# Mutations in an antibody Fv directed at the 10 kDa chaperonin

The target was the 10 kDa chaperonin from Phycisphaerae bacterium.

Target sequence: MTSSRSSVKSIEVVEPLGDRVLVRKDEDRKVTKVGIHLPDKMEIPTLTGRIVAISAQVENDVDYPIQQYDKVLFNPKRSIPVDFEGDNRLFVIPVEDVVAVFRKED

Starting Fv, numbered sequentially along each chain: VH: QVQLVQSGAEVKKPGASVKVSCKASGYTSTDDEISWVRQAPGQGLEWMGWIFLYIGVASYNQKLQGRVTMTTDTSTSTAYMELRSLRSDDTAVYYCARLFEPDFASFGYWGQGTLVTVSS VL: DIVMTQSPDSLAVSLGERATINCKSSQSLNLRGSAGNRVTWYQQKPGQPPKLLIYWASKRASGVPDRFSGSGSGTDFTLTISSLQAEDVAVYYCQSAWGTKRTFGQGTKLEIK

This is the structural model for those sequences.
Amino acid sequence: MTSSRSSVKSIEVVEPLGDRVLVRKDEDRKVTKVGIHLPDKMEIPTLTGRIVAISAQVENDVDYPIQQYDKVLFNPKRSIPVDFEGDNRLFVIPVEDVVAVFRKED
Amino acid sequence: QVQLVQSGAEVKKPGASVKVSCKASGYTSTDDEISWVRQAPGQGLEWMGWIFLYIGVASYNQKLQGRVTMTTDTSTSTAYMELRSLRSDDTAVYYCARLFEPDFASFGYWGQGTLVTVSS
Amino acid sequence: DIVMTQSPDSLAVSLGERATINCKSSQSLNLRGSAGNRVTWYQQKPGQPPKLLIYWASKRASGVPDRFSGSGSGTDFTLTISSLQAEDVAVYYCQSAWGTKRTFGQGTKLEIK
């Protein structure tokens, strides 16, 4: 029987600590190759993503209405990338840098 | 169609470990998670934790932490749940389940279940 | 952790009559900035996995008959079957979702009287 251990991910639990959440950034949209002429500066790009994990502190805090898989807009300034095997879209961010949550109202 | 197919029934002795597999088909997104839920005979459902199938990030029910390990094999789209140090009260049907995409909160898709019997 | 408590543990209802199952959470499930509570109802028949009936406390999943309805908010939630059919004999579970955690009620067995 052939072992497939090289393809089996060894799981380290990525658990945000303190007032932090783990976000998986959305893939960048394809943009037109022409015409991103923004006003003078793009100092803080708008980033969106989905909540993957929530620290115990944030999860127990009723003032932060963040749920797993919420689509969020976040400020990446203080993000810490999680260089996980083959995936560079994971970031640990302070919860106050989650600036908006998108939810459907159906 | 999303399908979740689980490995077959197991009989184990106390103190042993069991590893249940769950092969996902009809869906290949790297953003998907697989949850594990168990049900002792004549009892209710107990959520055990989740793992993202393709990125290997997991979280466990605190009650089971230390005894449970979830892994994936991305080449076969298969999730695994291993429960160690088995006790007789771990006898249960073990389900894998996938979140219902409209709400990302409910389990909309379930495997057929795997009976694990721990007998002394 | 959130505890979900169902009542009654079992009930028997005549065909065509209304069945009502209640579920109470140990804390409010109201979510600031959201109109809906993340409460789910499942139906489970012997030897089968649970089947999703109701999500967001009150929305029916696709293919679920109109006789099933869910209601409630905060801590108190109800599943109603307006006209019981023979195929509705099952165990029913409520479930909360909060953060990354899911918690099931203990179940309610529904039988034909």
């Amino acid at each position: 029987m052939t072992s497939s251990r090289s393809s089996v991910k060894s799981i380290e639990v990525v658990e945000p600590l303190g007032d932090r959440v783990l976000v998986r950034k959305d893939e960048d949209r394809k943009v037109t190759k022409v015409g991103i002429h923004l006003p003078d500066k793009m100092e803080i790009p708008t980033l969106t993503g989905r909540i993957v994990a929530i620290s115990a502190q944030v999860e127990n805090d009723v003032d932060y209405p963040i749920q797993q898989y919420d689509k969020v807009l976040f400020n990446p300034k203080r993000s810490i990338p999680v260089d996980f095997e083959g995936d560079n879209r994971l970031f640990v961010i302070p919860v106050e840098d989650v600036v908006a949550v998108f939810r459907k109202e159906d | 169609q999303v399908q979740l197919v689980q490995s077959g029934a197991e009989v184990k002795k106390p103190g042993a470990s069991v590893k249940v597999s769950c092969k996902a088909s009809g869906y290949t997104s790297t953003d998907d998670e697989i949850s594990w839920v168990r049900q002792a005979p004549g009892q209710g459902l107990e959520w055990m934790g989740w793992i993202f199938l393709y990125i290997g990030v997991a979280s466990y029910n605190q009650k089971l932490q230390g005894r449970v390990t979830m892994t994936t094999d991305t080449s076969t789209s298969t999730a695994y749940m291993e429960l160690r140090s088995l006790r007789s009260d771990d006898t249960a049907v073990y389900y894998c389940a996938r979140l219902f995409e409209p709400d990302f909160a409910s389990f909309g898709y379930w495997g057929q279940g795997t009976l694990v019997t721990v007998s002394s | 952790d959130i505890v979900m408590t169902q009542s009654p543990d079992s009930l028997a209802v005549s065909l065509g009559e209304r069945a009502t199952i209640n579920c109470k959470s140990s804390q409010s499930l109201n979510l600031r900035g959201s109109a809906g509570n993340r409460v789910t109802w499942y139906q489970q028949k012997p030897g089968q996995p649970p089947k999703l009936l109701i999500y967001w406390a009150s929305k029916r999943a696709s293919g679920v008959p109109d006789r099933f309805s869910g209601s409630g908010s905060g801590t108190d939630f109800t599943l109603t079957i307006s006209s019981l059919q023979a195929e509705d004999v099952a165990v029913y579970y409520c479930q909360s979702a909060w953060g990354t955690k899911r918690t099931f009620g203990q179940g309610t067995k529904l039988e034909i009287k």

All structures and effects described here were computed by prediction rather than measured.

## Round 1: heavy-chain Asp32Leu

As modelled, heavy-chain Asp32Leu was of no consequence for binding. In CDR-H1, the aspartate had only grazed target Tyr69, whereas leucine packed against it. Losses elsewhere may have offset this contact: heavy-chain Thr30 gave up a hydrogen bond to target Arg24, and light-chain Arg32 its salt bridge to target Asp63. The starting Fv remained the working design.

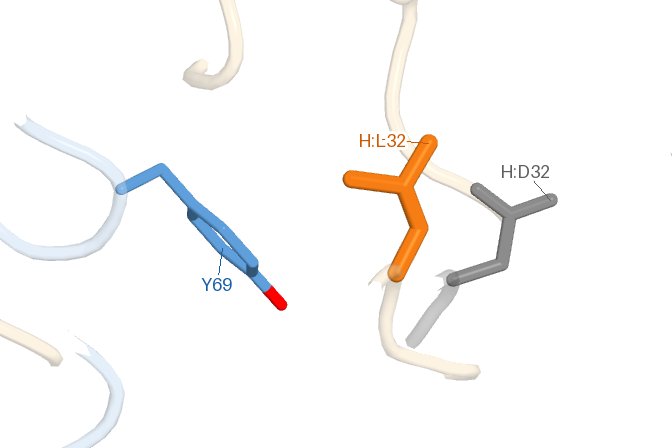
Heavy-chain Asp32Leu beside target Tyr69, with the old side chain in gray, the new one in orange and the target in blue. These views use one predicted model apiece and draw its polar contacts as dashes; the text follows the consensus of the predictions, so the two can differ.

## Round 2: heavy-chain Leu99Ile

The predicted effect of heavy-chain Leu99Ile was to leave binding much as it was. Both isomers rested against target Tyr69, suggesting that this CDR-H3 contact tolerated either branching pattern. A few other contacts lapsed, including that of heavy-chain Trp50 with target Gln68. Leucine was retained.

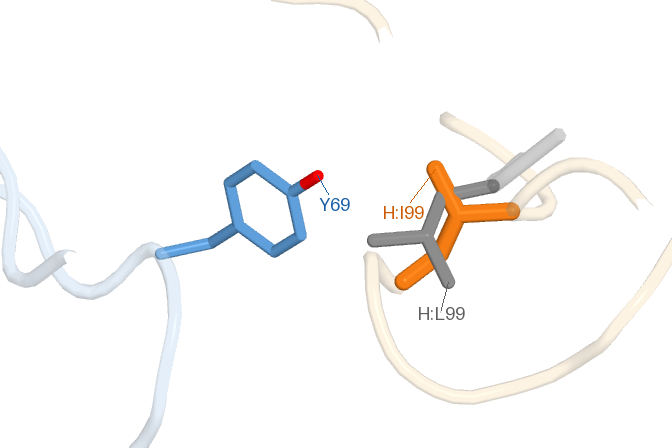
Heavy-chain Leu99Ile beside target Tyr69.

## Round 3: heavy-chain Glu33Asp/Phe104Met and light-chain Arg38Tyr/Trp98Leu

The Fv with heavy-chain Glu33Asp/Phe104Met and light-chain Arg38Tyr/Trp98Leu underperformed the working design in predicted binding and was discarded. Heavy-chain Glu33 and Phe104 had both lain against target Tyr69. Light-chain Arg38 had formed a salt bridge with target Asp70, and light-chain Trp98 a hydrogen bond to the backbone of target Glu59. The variant could not be placed reliably on the target, and no single mutation could be blamed.

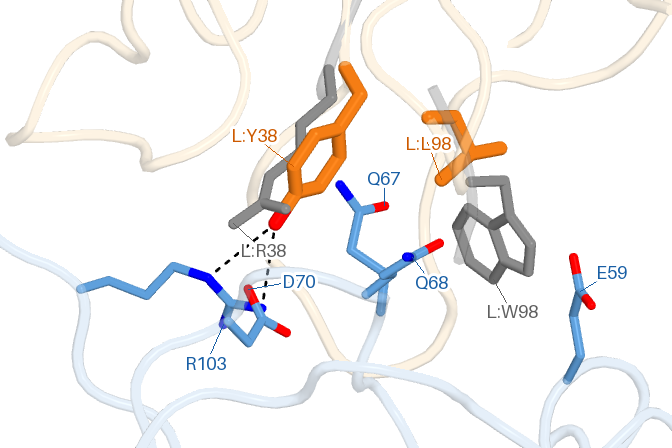
Light-chain Arg38Tyr/Trp98Leu with target Glu59, Gln67, Gln68, Asp70 and Arg103.

## Round 4: heavy-chain Tyr54Trp

If heavy-chain Tyr54Trp were made, the prediction indicated, binding would probably be compromised. This CDR-H2 tyrosine had no consistent target contact, and the variant's binding geometry was uncertain, so contacts did not explain the loss. The larger indole may have disturbed the loop. Tyrosine was kept.

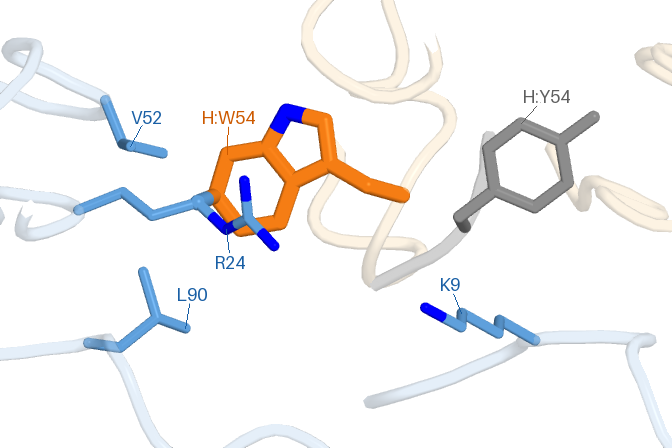
Heavy-chain Tyr54Trp with target Lys9, Arg24, Val52 and Leu90.

## Round 5: heavy-chain Asp32Asn and light-chain Leu31Ile/Ala97Asn/Gly99Tyr

Introducing heavy-chain Asp32Asn with light-chain Leu31Ile/Ala97Asn/Gly99Tyr was predicted to lower binding. Heavy-chain Asp32 and light-chain Ala97 had made only marginal contact. Light-chain Leu31 had leaned on target Gln67, while the backbone of light-chain Gly99 had hydrogen-bonded to target Gln67 and Gln68. A rigid ring might have fitted poorly there, but no dependable complex emerged and the four effects could not be separated. None was adopted.

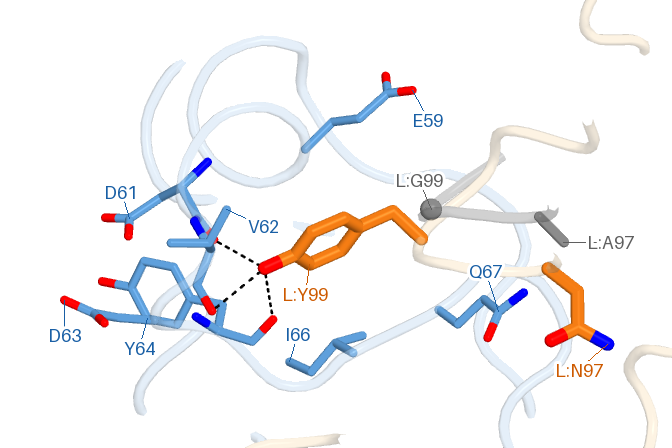
Light-chain Ala97Asn/Gly99Tyr with target Glu59, Asp61, Val62, Asp63, Tyr64, Ile66 and Gln67.

## Round 6: heavy-chain Gly56Pro

Heavy-chain Gly56Pro was predicted to leave the Fv binding far more tightly, and it entered the working design. Glycine at this CDR-H2 position had merely brushed the target. Proline packed against target Ile11, Phe84 and Leu90 and formed a main-chain hydrogen bond with target Val14. Its ring plausibly supplied nonpolar surface for this hydrophobic patch while restraining the loop.

The Fv also shifted on the target. Heavy-chain Glu33 gained hydrogen bonds to target Gln68 and Tyr69, although heavy-chain Asp31 lost its salt bridge to target Arg24.

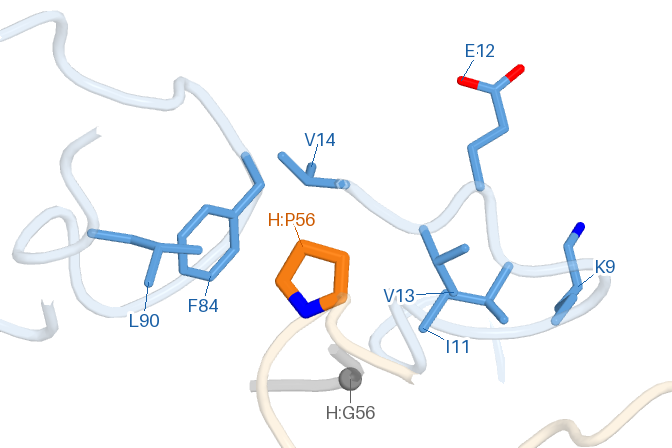
Heavy-chain Gly56Pro with target Lys9, Ile11, Glu12, Val13, Val14, Phe84 and Leu90.

## Round 7: heavy-chain Ile55Ala/Phe104Tyr and light-chain Ser34Gly/Gly99Leu

As computed, heavy-chain Ile55Ala/Phe104Tyr with light-chain Ser34Gly/Gly99Leu was a large loss for binding, and the set was rejected. Heavy-chain Ile55 had contacted target Arg24 and Phe84, and heavy-chain Phe104 target Tyr69, while light-chain Ser34 had been peripheral. Truncating the isoleucine may have removed useful packing, and leucine at light-chain position 99 may have disrupted the backbone bonds to target Gln67 and Gln68. Without a trustworthy model of the complex, both explanations remained conjectural.

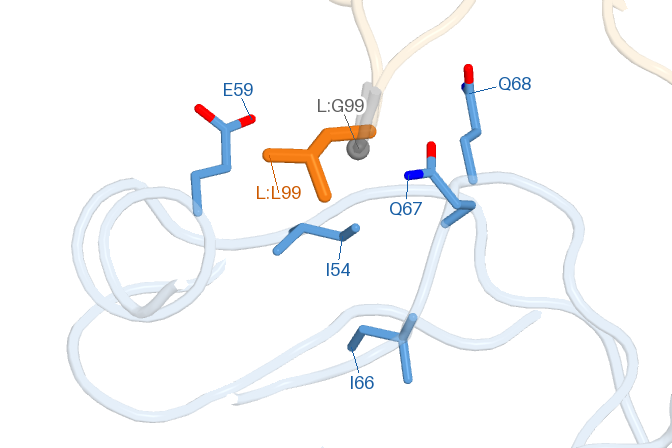
Light-chain Gly99Leu with target Ile54, Glu59, Ile66, Gln67 and Gln68.

## Round 8: heavy-chain Glu33Thr

The effect of heavy-chain Glu33Thr on predicted binding was to weaken it. Threonine still touched target Tyr69 but lacked the glutamate's hydrogen bonds to that residue and to target Gln68, probably because it was too short. Heavy-chain Pro56 also lost contact with target Ile11 and Leu90. Renewed bonds between CDR-H1 and target Arg24 did not compensate, and glutamate was retained.

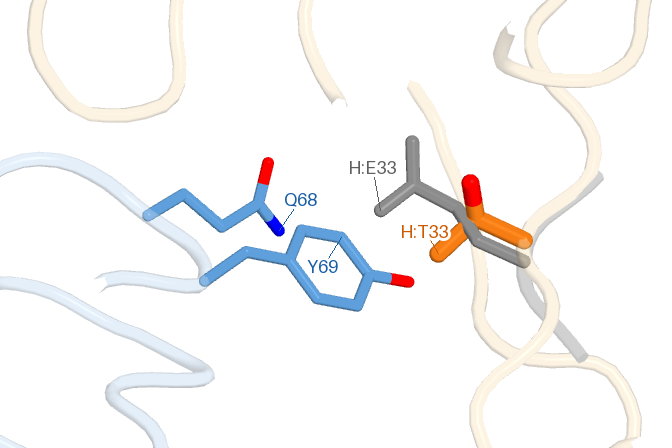
Heavy-chain Glu33Thr with target Gln68 and Tyr69.

## Round 9: heavy-chain Phe104Tyr

The Fv with heavy-chain Phe104Tyr roughly matched the working design in predicted binding. Either CDR-H3 ring sat against target Tyr69, and the hydroxyl added no contact. The loss in round 7 therefore probably arose from the other mutations or from their combination with this one. The working design was unchanged.

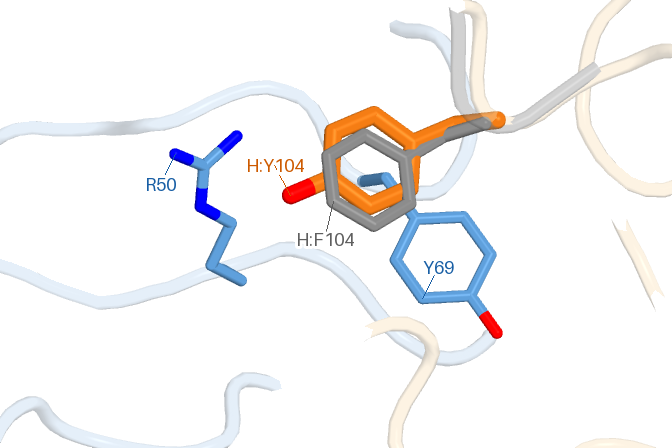
Heavy-chain Phe104Tyr with target Arg50 and Tyr69.

## Round 10: heavy-chain Phe104Asn

If heavy-chain Phe104Asn were made, binding would be expected to be largely unaffected. The small polar residue no longer engaged target Tyr69, but heavy-chain Pro102 now did. Heavy-chain Ile55 gained contact with target Val52, while hydrogen bonds from heavy-chain Glu33 and light-chain Gly99 to target Gln68 lapsed. The aromatic ring thus appeared dispensable, although the mutation was not carried forward.

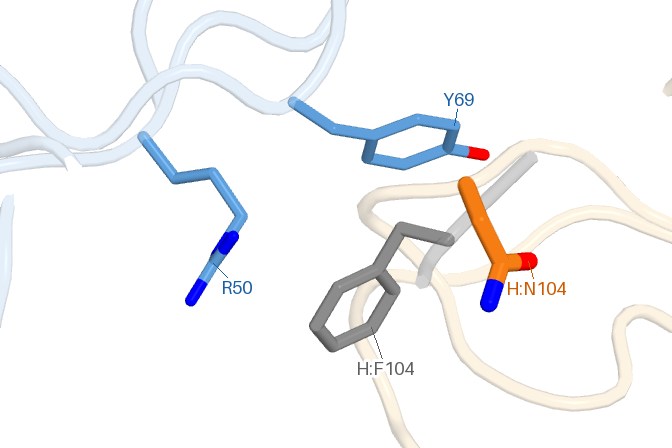
Heavy-chain Phe104Asn with target Arg50 and Tyr69.

## Round 11: heavy-chain Ser106Ala

Introducing heavy-chain Ser106Ala was predicted to leave binding intact. Neither residue at this CDR-H3 position made lasting contact with the target, which probably made the hydroxyl unimportant. Elsewhere, heavy-chain Asp31 regained its salt bridge to target Arg24, while light-chain Lys59 lost one to target Asp106. Serine was kept.

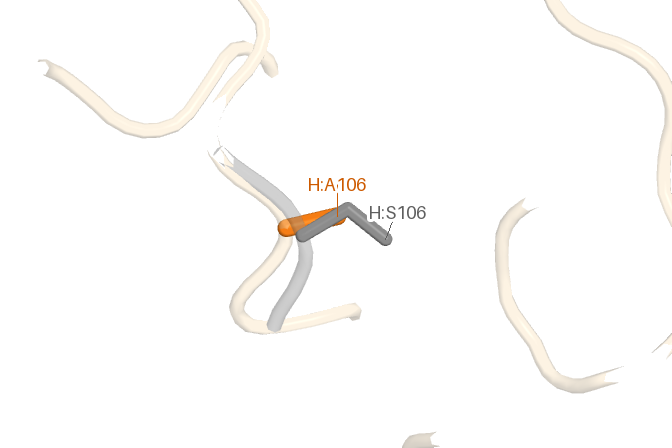
Heavy-chain Ser106Ala, with no target residue near enough to be drawn.

## Round 12: heavy-chain Ile55Leu/Phe104Glu and light-chain Leu31Ile/Gly99Lys

Heavy-chain Ile55Leu/Phe104Glu with light-chain Leu31Ile/Gly99Lys was predicted to leave the Fv binding more tightly, and all four joined the working design. In CDR-L3, light-chain Lys99 kept the glycine's backbone bond to target Gln67 but lost that to Gln68. It added packing against target Ile54 and Glu59 and hydrogen bonds to the backbones of target Tyr64 and Ile66. A flexible chain ending in an amine can reach backbone carbonyls in a way that the tyrosine and leucine tried earlier may not have.

Heavy-chain Leu55 stayed against target Arg24 and exchanged target Phe84 for Leu90. Light-chain Ile31 contacted target Arg103 as well as Gln67, whereas heavy-chain Glu104 found no stable partner. The lysine offered the most visible explanation, but its contribution was not isolated.

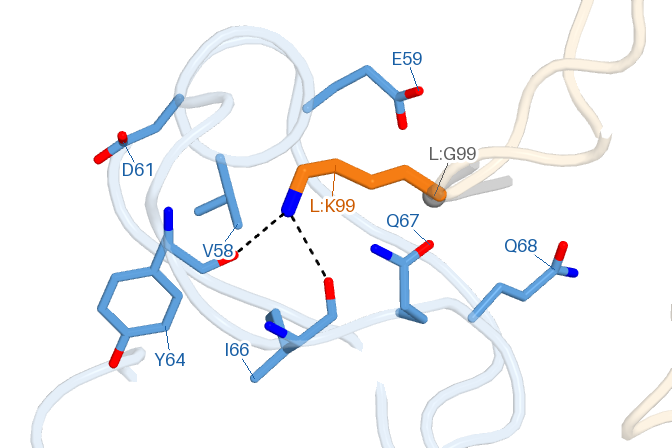
Light-chain Gly99Lys with target Val58, Glu59, Asp61, Tyr64, Ile66, Gln67 and Gln68.

## Round 13: light-chain Ala35Thr

By prediction, light-chain Ala35Thr was neutral for binding. The CDR-L1 alanine had no persistent contact, and threonine only skimmed Glu105 and Asp106 at the target's C-terminus, apparently too lightly to matter. Light-chain Arg32 lost contact with target Pro65. Alanine was retained.

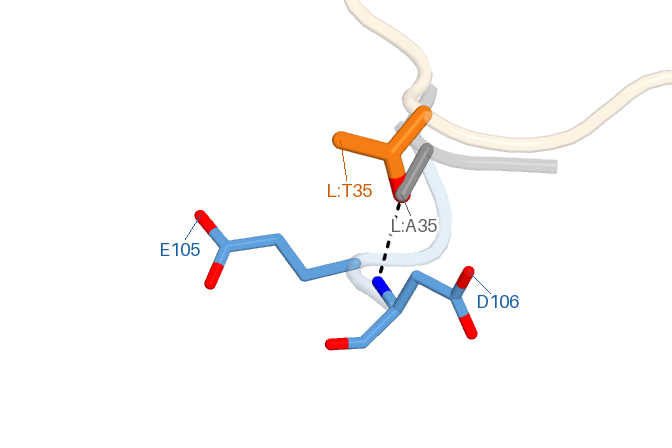
Light-chain Ala35Thr with target Glu105 and Asp106.

## Round 14: heavy-chain Asp31Leu

The computed effect of heavy-chain Asp31Leu was to leave binding essentially unchanged. A salt bridge with target Arg24 was traded for packing against target Arg50. Heavy-chain Thr30 also settled against target Arg24, while heavy-chain Glu33 lost its packing with target Tyr69. These exchanges seemingly balanced, suggesting that the salt bridge was replaceable. Aspartate was kept.

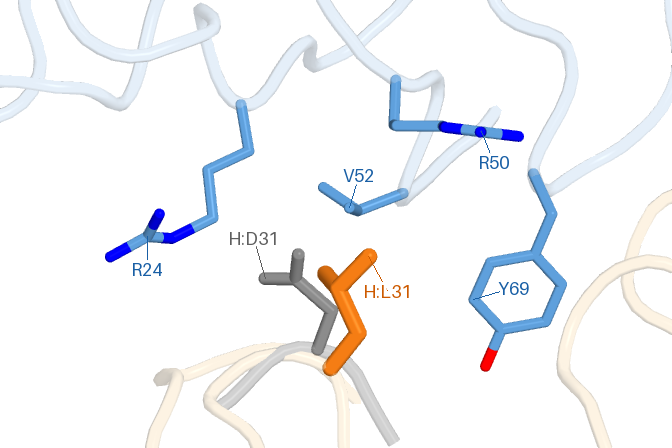
Heavy-chain Asp31Leu with target Arg24, Arg50, Val52 and Tyr69.

## Round 15: heavy-chain Phe52Tyr

The Fv with heavy-chain Phe52Tyr was about level with the working design in modelled binding. The CDR-H2 ring remained against target Val52 and Tyr69, and tyrosine added hydrogen bonds to target Gln68 and the Val52 backbone. These brought no net benefit, perhaps because burying a hydroxyl carries a desolvation cost, or because heavy-chain Glu33 and Val57 lost packing. The mutation was not adopted.

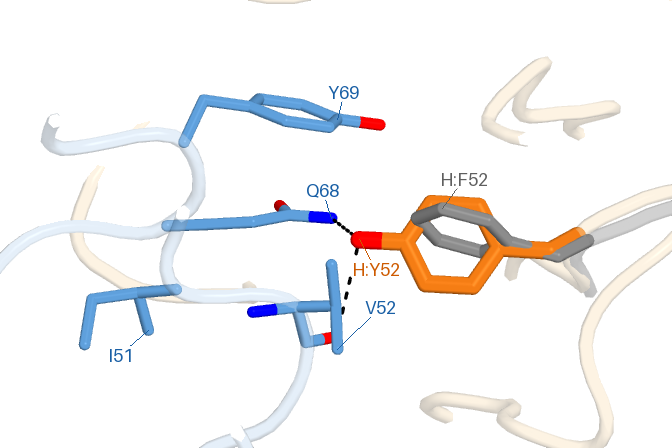
Heavy-chain Phe52Tyr with target Ile51, Val52, Gln68 and Tyr69.

## Round 16: light-chain Arg38Tyr

If light-chain Arg38Tyr were made, binding would be expected to suffer. The CDR-L1 arginine had donated a hydrogen bond to the backbone of target Gln68, whereas tyrosine made only glancing contact with target Lys104. Light-chain Lys59 also lost its salt bridge to target Asp106, and a new one between heavy-chain Glu104 and target Lys104 did not make up the deficit. The reach and charge of arginine probably mattered, which may partly explain round 3. Arginine was retained.

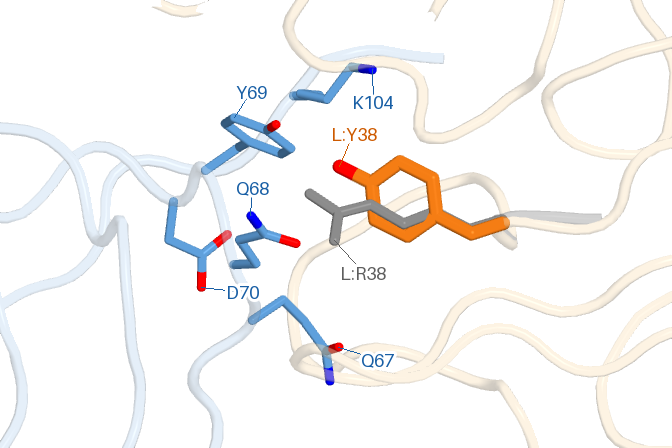
Light-chain Arg38Tyr with target Gln67, Gln68, Tyr69, Asp70 and Lys104.

## Round 17: heavy-chain Thr30Asn

Introducing heavy-chain Thr30Asn was predicted to preserve binding. The CDR-H1 threonine had hydrogen-bonded to target Arg24, which asparagine scarcely reached, and heavy-chain Ala58 gained contact with target Val13. The lost bond had come and gone in earlier rounds and probably contributed little. Threonine was kept.

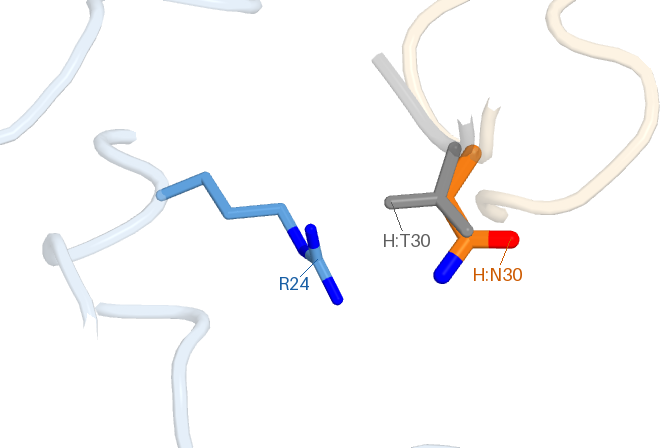
Heavy-chain Thr30Asn beside target Arg24.

## The design with heavy-chain Ile55Leu/Gly56Pro/Phe104Glu and light-chain Leu31Ile/Gly99Lys

The best design combined the mutations of rounds 6 and 12. Its interface was modelled with confidence, and its predicted binding was far better than that of the starting Fv.

Final sequence: VH: QVQLVQSGAEVKKPGASVKVSCKASGYTSTDDEISWVRQAPGQGLEWMGWIFLYLPVASYNQKLQGRVTMTTDTSTSTAYMELRSLRSDDTAVYYCARLFEPDEASFGYWGQGTLVTVSS VL: DIVMTQSPDSLAVSLGERATINCKSSQSLNIRGSAGNRVTWYQQKPGQPPKLLIYWASKRASGVPDRFSGSGSGTDFTLTISSLQAEDVAVYYCQSAWKTKRTFGQGTKLEIK

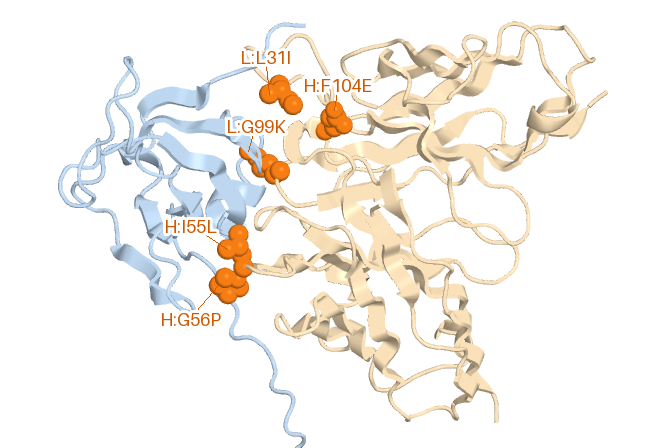
The whole final complex, with the target in pale blue, the Fv in pale orange and the side chains that differ from the start as orange spheres.

In CDR-H2, the predictions favored nonpolar side chains. Proline at heavy-chain position 56, finally lying against target Val14, Phe84 and Leu90, gave the only gain traced to a single mutation. It was accompanied by leucine or isoleucine at heavy-chain position 55, and by an aromatic ring at heavy-chain position 52 facing target Val52 and Tyr69.

Along the target stretch from Glu59 to Tyr69, the predictions favored long side chains capable of hydrogen bonding. Heavy-chain Glu33 engaged target Tyr69, while light-chain Arg38 and Lys99 bonded to the target backbone, although the lysine was tested only in combination. Heavy-chain positions 30, 31, 32, 99, 104 and 106 and light-chain position 35 tolerated the single mutations tried but gained nothing from them.

The predictions disfavored shortening heavy-chain Glu33 to threonine, enlarging heavy-chain Tyr54 to tryptophan and replacing light-chain Arg38 with tyrosine. On the weaker evidence of combined mutations, they also argued against alanine at heavy-chain position 55 and against leucine or tyrosine at light-chain position 99.